Design review: a 69-residue minibinder against a DUF4177 domain-containing protein from Chloroflexota

The target is a DUF4177 domain-containing protein from the bacterial phylum Chloroflexota, and the sequence used here may be only one domain of it. Structures and outcomes alike in this review are computer predictions of binding, not laboratory measurements, so whether any of these designs really binds is unknown.

Target sequence: MEQRPPTITRWEYLVMEASINYGGSKFTLNGELNNQLKNAALPAVLNQLGAVGWEMISAQPVNANITLYTFKRPTRAPLQNLQKNTDSAGQ

The site is a patch of beta strands with a loop at its edge. The strands offer a mixed surface. Val15, Val62, Ile66 and Leu68 are greasy, Tyr13 is aromatic, Gln60, Asn63 and Thr70 are polar, and Glu17 carries a negative charge. The loop runs from Asn30 through Gly31 and Glu32 to Leu33, and it exposes backbone as well as side chains.

Starting binder: SNEPRKEELKATHLEVVAQLKRLRRYLRENEGDEEGARVVQRAIERTYRRKDAELAELDEEDAAAEAAQ

Structure prediction before any mutation:
């Protein structure tokens, strides 16, 4: 019957601007252009984000070539960060 | 001339920023998530900087085309 701190689900958010046209594709993540994703196929990018826990919550077209995607996922901090303290210092 | 492309780019970035501002407001007002709102604020700032860089690149393209004539 030990009391445990309540688990609080906190969300973090990711916004992706996907620009896709005949010249290729480019993607920004939270406003920053990601050169590693240049010319990647959109489904591959979405699958990569999903593999690390990102759930799409909206896709809003900006124009014919650009769509703004918003994702969320549970974060393990800040409450988890407060509990994840200096055990690595004992390593 | 890249003037029509510049006008489209400005309009595009305004709409991107508008959508980001709506998300930022949602996070602050409905979730009380100031950390998330700060992430979105940085995305807004980066979007403005990227707009300026892209406009400058279109101006450089026009200048190069003019010099090649």
């Amino acid at each position: 019957m030990e009391q445990r701190p309540p688990t609080i689900t906190r969300w973090e958010y990711l916004v992706m601007e996907a620009s896709i046209n005949y010249g290729g594709s480019k993607f920004t993540l939270n406003g920053e252009l990601n050169n590693q994703l240049k010319n990647a196929a959109l489904p591959a990018v979405l699958n990569q984000l999903g593999a690390v826990g990102w759930e799409m919550i909206s896709a809003q077209p900006v124009n014919a070539n650009i769509t703004l995607y918003t994702f969320k996922r549970p974060t393990r901090a800040p409450l988890q960060n407060l509990q994840k303290n200096t055990d690595s210092a004992g390593q | 001339s890249n003037e029509p492309r510049k006008e489209e780019l400005k309009a595009t970035h305004l709409e991107v920023v508008a959508q980001l501002k709506r998300l930022r407001r949602y996070l602050r007002e409905n979730e009380g998530d100031e950390e998330g709102a700060r992430v979105v604020q940085r995305a807004i700032e980066r979007t403005y900087r990227r707009k300026d860089a892209e406009l400058a690149e279109l101006d450089e393209e026009d200048a190069a085309a003019e010099a090649a004539q």

In the starting model, two binder helices covered this patch. Helix 1 lay over the strands, with Thr12, Glu15, Val16, Gln19, Leu20, Leu23 and Leu27 facing the target. Helix 2 reached the loop through Ala43, Arg46 and Arg50, and Arg50 also paired with the target's Glu17. Changes were then tried in sequence, each step starting from the best design so far, called the incumbent here.

The first step made two changes in helix 1: threonine 12 to glutamine and lysine 21 to isoleucine. Thr12 had rested against the target's Val62 and hydrogen-bonded to Asn63, while Lys21 had no steady contact with the target. The pair was predicted to impair binding, and the starting design remained the incumbent. The model gave no trustworthy placement for either new side chain. Glutamine is longer than threonine and may not have fitted the same spot, but the two changes were not separated.

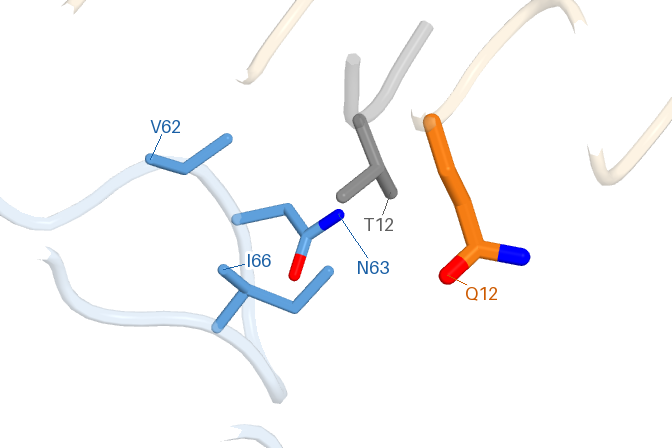
Threonine 12 to glutamine, with the old side chain in gray, the new one in orange and the target's Val62, Asn63 and Ile66 in blue. Throughout, dashed lines are the polar contacts of just the one model drawn; the text counts only contacts that most of the models share.

The next step changed glutamine 19 to leucine in helix 1 and arginine 50 to histidine in helix 2. Gln19 had packed against the target's Gln60 and Leu68. Arg50 had done several jobs at once: a salt bridge with Glu17, contact with Thr28, and a hydrogen bond to the backbone of Gly31. Predicted affinity was far lower, and neither change was kept. No reliable pose came back, so the new contacts cannot be read. One plausible reason is that histidine, shorter and mostly uncharged at neutral pH, is a poor stand-in for arginine beside Glu17, though the leucine may have contributed.

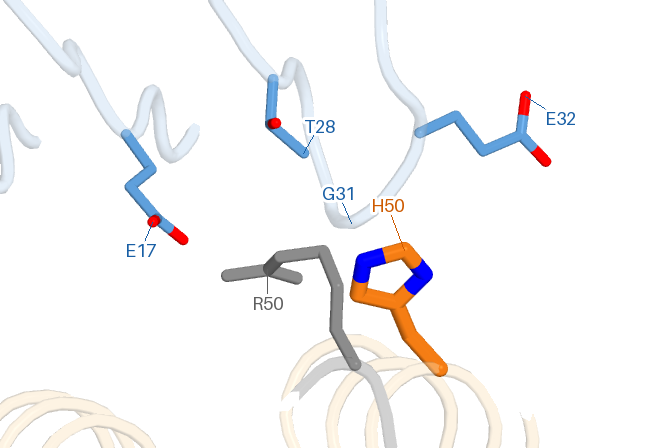
Arginine 50 to histidine, near the target's Glu17, Thr28, Gly31 and Glu32.

Three changes in helix 1 followed together: valine 16 to alanine, leucine 20 to isoleucine and tyrosine 26 to histidine. Val16 had sat against the target's Val62 and Leu68, Leu20 had covered Val15, and Tyr26 had only grazed Tyr13. This combination was predicted to impair binding severely, and the incumbent stood. Again the model was unsure where the new residues would go. Alanine offers less greasy surface than valine, which may have weakened the hold on Val62 and Leu68, but the blame cannot be divided among the three.

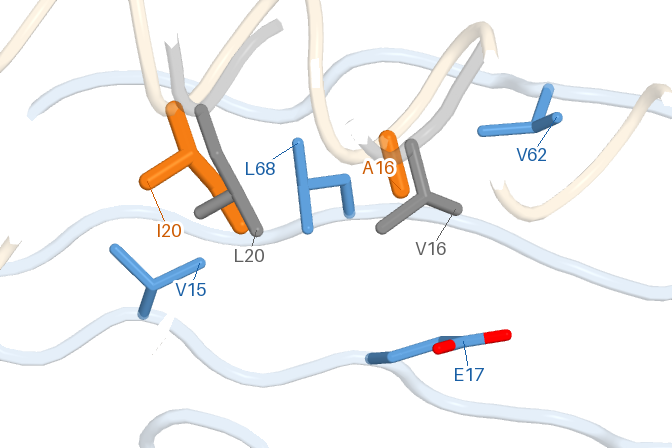
Valine 16 to alanine and leucine 20 to isoleucine, beside the target's Val15, Glu17, Val62 and Leu68.

A single change came next, in the loop between the helices: aspartate 33 to glutamate. Asp33 had made only slight contact with the target's Trp11 and Tyr13. The change was predicted to improve binding, and Glu33 was carried forward in a new incumbent. In its model, Glu33 hydrogen-bonded to Tyr13. The likely reason is reach, since glutamate carries the same charge as aspartate on a longer side chain. The whole pose also shifted, so that one contact may not be the full story.

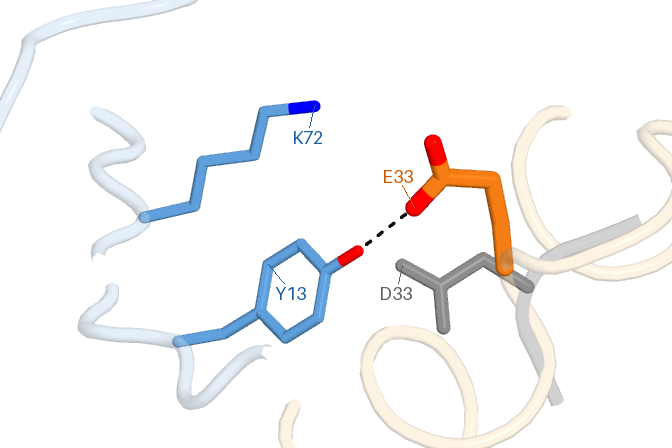
Aspartate 33 to glutamate, with the old binder laid onto the new pose and the target's Tyr13 and Lys72 drawn.

Position 50 was then revisited on its own, with arginine 50 to lysine. In the incumbent, Arg50 held its salt bridge with the target's Glu17 and its hydrogen bond to the backbone of Gly31. Predicted affinity fell by a large margin, and Arg50 was retained. The model could not place the lysine with confidence. Lysine keeps the positive charge, so charge alone seems not to be enough here. Arginine's broader head group, with more hydrogen-bonding positions, may be what lets it serve both partners.

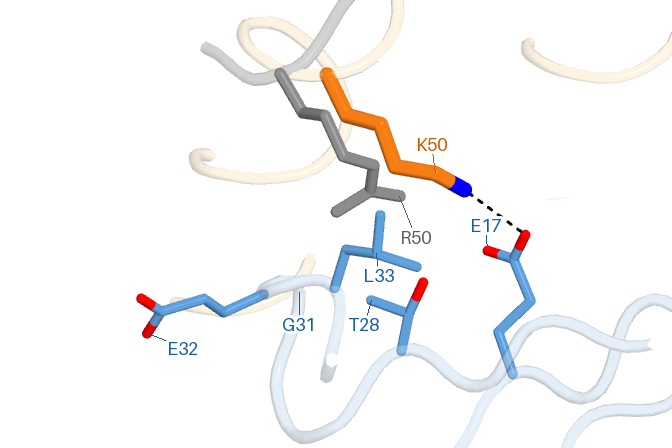
Arginine 50 to lysine, with the target's Glu17, Thr28, Gly31, Glu32 and Leu33.

The following step paired glutamine 19 to arginine in helix 1 with arginine 46 to asparagine in helix 2. Gln19 had packed on the target's Leu68. Arg46 had hydrogen-bonded to the backbone of Asn30, packed on Gly31 and Glu32, and formed a salt bridge with Glu32. Together the changes were predicted to improve binding, and both were carried forward. Arg19 now touched Gln60, Val62 and Leu68 and hydrogen-bonded to the backbone of Pro61. Asn46 kept the bond to the backbone of Asn30 and the packing on the loop, and it exchanged the salt bridge for a hydrogen bond to Glu32. Leu23 lost its contact with Thr70. The wider reach of Arg19 is a reasonable explanation, but the step does not show which change mattered.

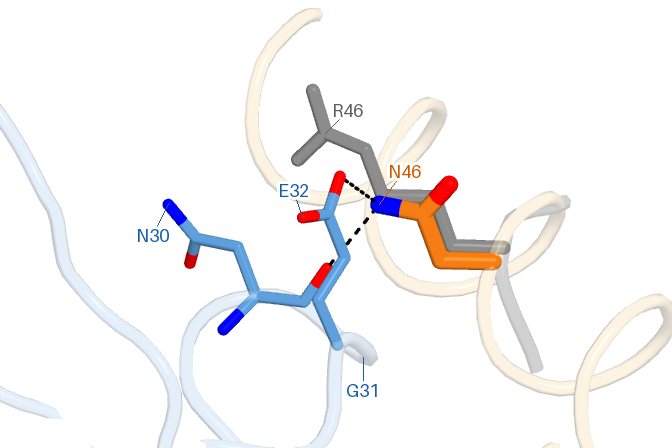
Arginine 46 to asparagine, at the target's loop residues Asn30, Gly31 and Glu32.

Attention moved to the middle of helix 1, with glutamate 15 to tyrosine. Glu15 had packed against the target's Val62. Binding was predicted to be much weaker, and Glu15 stayed. Tyr15 still lay against Val62, but its neighbors paid for it: Val16 lost its contact with Val62, and Arg19 lost both its contact with Val62 and its bond to the backbone of Pro61. Elsewhere, Glu8 gained a hydrogen bond to Asn63 and Thr12 packed on Val62. The bulky ring probably crowded out useful contacts beside it.

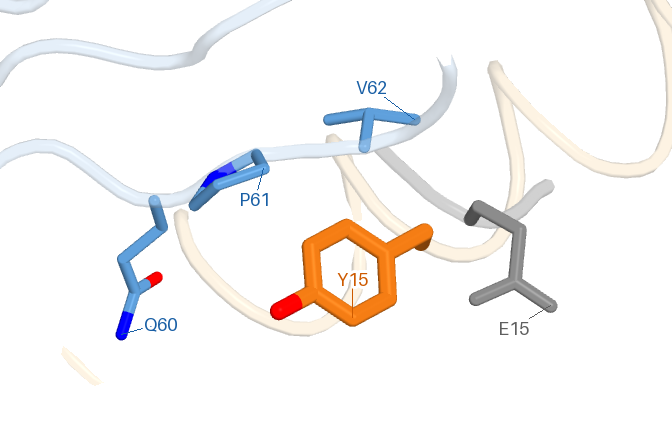
Glutamate 15 to tyrosine, with the target's Gln60, Pro61 and Val62.

The same residue was changed again, glutamate 15 to proline, with the old contact on the target's Val62 at stake as before. Predicted affinity was lower, though not drastically so, and the incumbent was unchanged. Pro15 kept the contact with Val62, Val16 gained one with Glu17, and Leu23 regained Thr70, while Thr12 lost its hydrogen bond to Asn63. Proline fits poorly in the middle of a helix, which may have disturbed the helix around it.

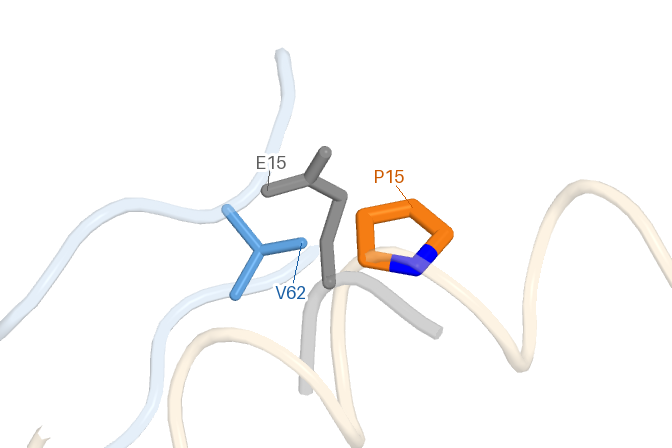
Glutamate 15 to proline, next to the target's Val62.

Three changes then went in at once: threonine 12 to asparagine and leucine 23 to methionine in helix 1, and valine 39 to threonine in helix 2. Thr12 had hydrogen-bonded to the target's Asn63. Leu23 had brushed Val15 and Thr70, and Val39 had brushed Tyr13 and Asn30. The set was predicted to improve binding, and all three were carried forward. Asn12 kept the hydrogen bond to Asn63 and added contact with Ile66. Met23 lightly touched Ser58, Gln60 and Thr70, Thr39 packed on Tyr13, and Val16 gained contact with Glu17. Asparagine is compact and polar, which may suit the place beside Asn63, but the gain belongs to the set.

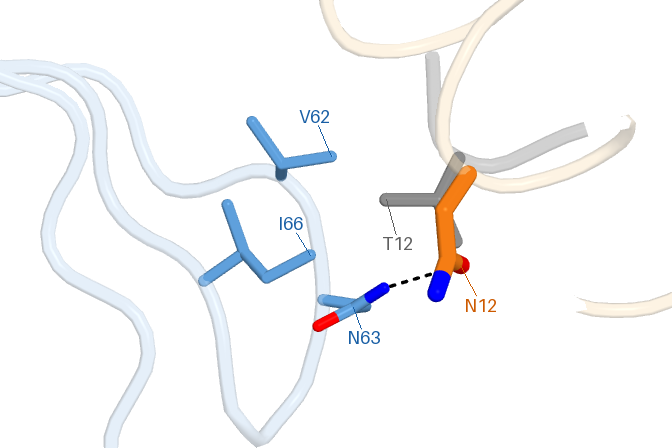
Threonine 12 to asparagine, near the target's Val62, Asn63 and Ile66.

The next pair was asparagine 12 to leucine and arginine 38 to threonine. Asn12 was now bonded to the target's Asn63 and packed on Ile66, whereas Arg38 had no steady contact. Binding was predicted to be weaker, and neither change was adopted. Leu12 still packed on Ile66 but had no hydrogen bond to Asn63, and Glu15 and Val16 lost their contacts with Val62 and Glu17 respectively. Leucine cannot replace asparagine's polar link, a likely part of the loss, although Arg38 had changed as well.

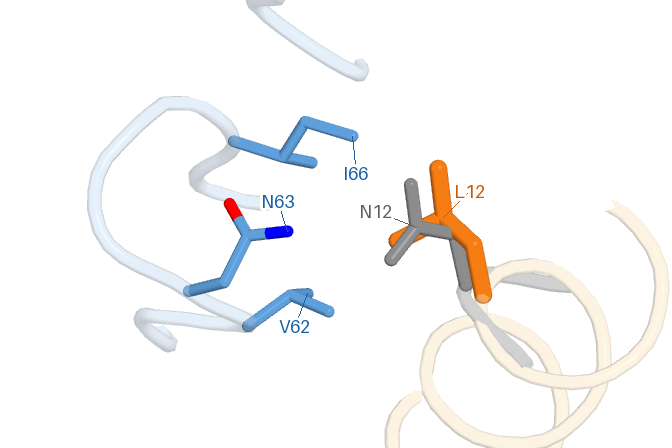
Asparagine 12 to leucine, with the target's Val62, Asn63 and Ile66.

Another triple change followed: glutamate 15 to aspartate, leucine 20 to glutamate and glutamate 33 to threonine. In the incumbent these residues packed on the target's Val62, Leu68 and Tyr13 respectively. The combination was predicted to impair binding severely, so all three original residues stayed. No dependable pose emerged. Putting a charged glutamate where Leu20 met greasy Leu68 is a plausible cause, but the other two changes may have added to the harm.

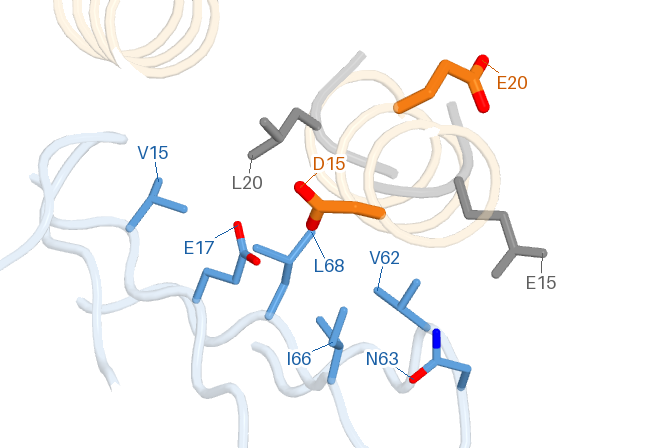
Leucine 20 to glutamate and glutamate 15 to aspartate, laid onto the earlier design's pose near the target's Val15, Glu17, Val62, Asn63, Ile66 and Leu68.

The change after that lay away from the interface, near the end of helix 1: glutamate 31 to leucine. Glu31 had no steady contact with the target. Predicted affinity was higher, and Leu31 was carried forward. It did not touch the target either. Leu20 gained contact with Val15, while Thr39 lost its packing on Tyr13. These contacts do not clearly explain the improvement.

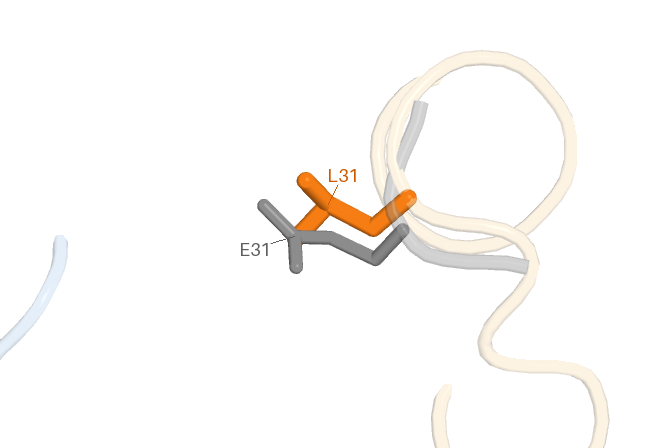
Glutamate 31 to leucine, with no target residue close enough to be drawn.

Arginine 22 to valine and arginine 50 to alanine were tried together. Arg22 had only skimmed the target's Gln60, while Arg50 held its salt bridge with Glu17, its packing on Thr28 and its bond to the backbone of Gly31. The pair was predicted to impair binding by a wide margin, and both arginines were kept. Ala50 made only faint contact with Gly31, and Met23 lost Thr70. New links appeared, including a salt bridge from Glu54 to Lys26, a hydrogen bond from Glu33 to Tyr13 and packing of Thr39 on Tyr13, but they did not make up the loss. Alanine has neither the charge nor the length to reach Glu17, which probably weighed most.

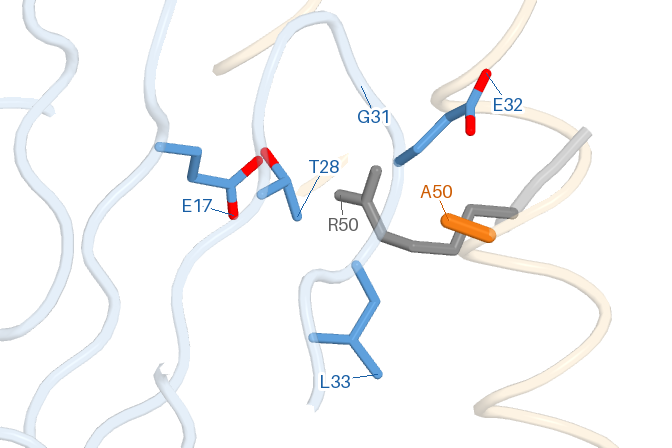
Arginine 50 to alanine, beside the target's Glu17, Thr28, Gly31, Glu32 and Leu33.

Methionine 23 to serine was tested alone. Met23 had packed on the target's Thr70. Binding was predicted to be weaker, and Met23 remained. Ser23 hydrogen-bonded to Gln60, and other bonds appeared from Glu15 to Asn63 and from Glu33 to Tyr13, with Thr39 again packing on Tyr13. Against that, Arg19 lost its contact with Gln60 and Leu20 its contact with Val15. Serine is small, so lost packing may have outweighed the added polar contacts.

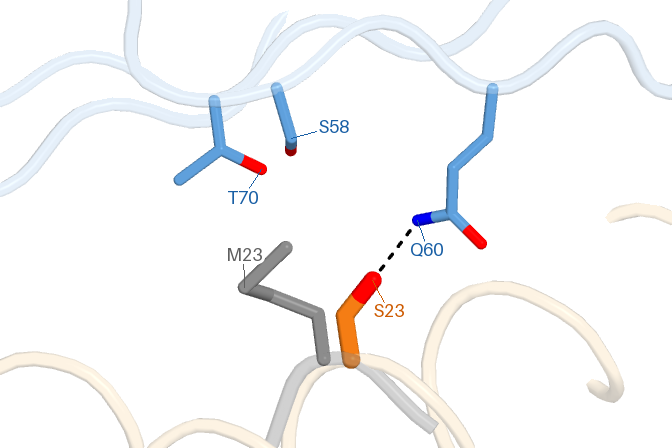
Methionine 23 to serine, with the target's Ser58, Gln60 and Thr70.

Position 15 came up once more, with glutamate 15 to methionine. Glu15 packed on the target's Val62, as it had before. Predicted affinity was essentially unchanged, and with no gain to justify a swap, Glu15 stayed. Met15 packed on Val62 too. Both side chains are flexible and similar in length, which may be why either is tolerated.

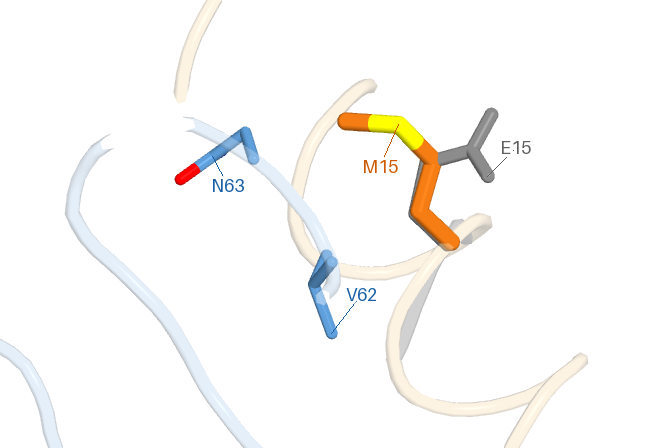
Glutamate 15 to methionine, near the target's Val62 and Asn63.

Three helix 1 residues were then changed together: glutamate 15 to tryptophan, valine 16 to histidine and arginine 22 to tyrosine. Glu15 packed on the target's Val62, Val16 touched Glu17, Val62 and Leu68, and Arg22 barely met Gln60. Predicted affinity was far lower, and none of the three was adopted. The model offered no confident placement for them. Large rings in closely packed positions may have been hard to fit, but the step cannot say which one did the damage.

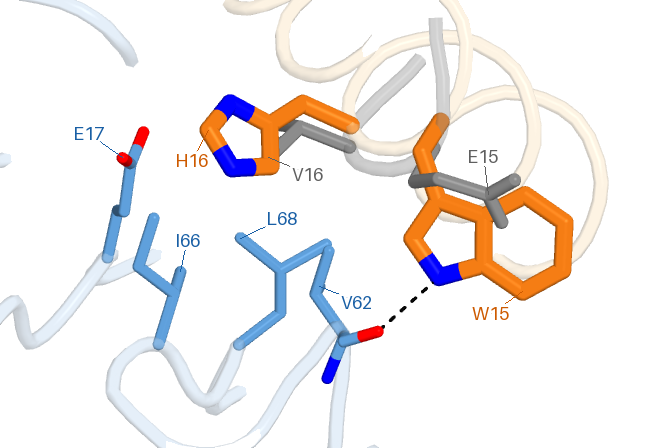
Valine 16 to histidine and glutamate 15 to tryptophan, with the target's Glu17, Val62, Ile66 and Leu68.

The last step changed threonine 39 to glutamine in helix 2, where Thr39 made light contact with the target's Tyr13 and Asn30. The prediction was a near tie, so Thr39 stayed. Gln39 packed on Asn30 instead. Both residues are polar, and this edge position seems to accept either.

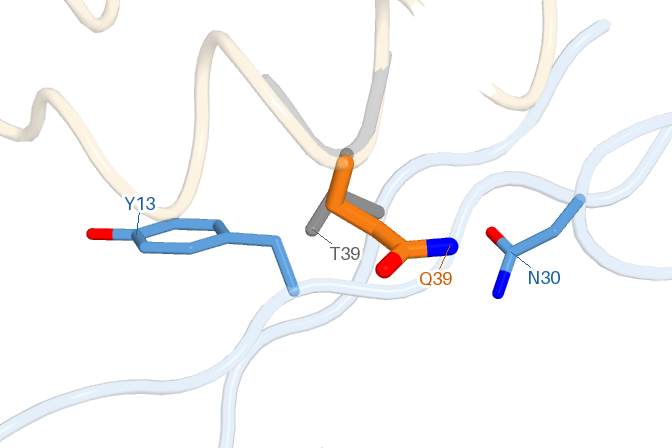
Threonine 39 to glutamine, beside the target's Tyr13 and Asn30.

The best design overall was therefore the one that gained Leu31. It differs from the start by Asn12, Arg19, Met23, Leu31, Glu33, Thr39 and Asn46, and its predicted binding is far better than the starting design's.

Final binder: SNEPRKEELKANHLEVVARLKRMRRYLRENLGEEEGARTVQRAIENTYRRKDAELAELDEEDAAAEAAQ

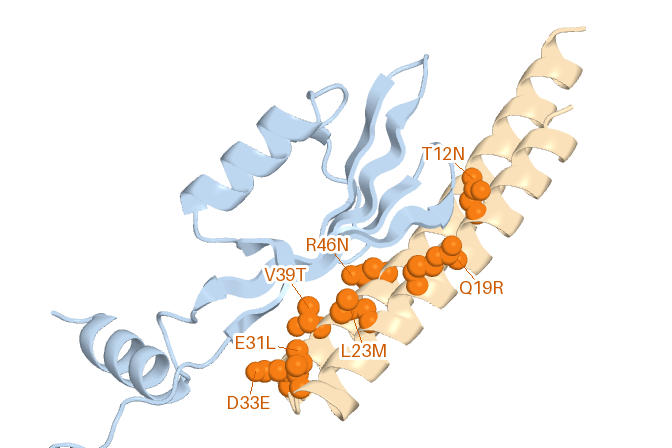
The whole final complex, with the target in pale blue, the binder in pale orange and the side chains that differ from the start as orange spheres.

For the next binder to this site, the predictions favor keeping arginine at binder position 50 above all. Lysine alone was far worse there, and histidine and alanine were far worse in combinations. Along helix 1, they favor greasy side chains at 16 and 20 against the target's Val15, Val62 and Leu68. Alanine or histidine at 16, and isoleucine or glutamate at 20, appeared only in combinations that fared badly, so that advice is less certain. Position 23 favors methionine over serine. Position 12 appears to want a compact polar residue that can bond to the target's Asn63. Position 15 accepts glutamate or methionine, but tyrosine and proline should be avoided, and tryptophan and aspartate have only poor combinations behind them. Arginine at 19 and asparagine at 46 look useful for the target's Pro61 backbone and its loop, though they were only tested together. Glutamate at 33 is favored over aspartate for reaching Tyr13, and position 39 tolerates threonine or glutamine. Leucine at 31 is also favored, for reasons the contacts do not reveal.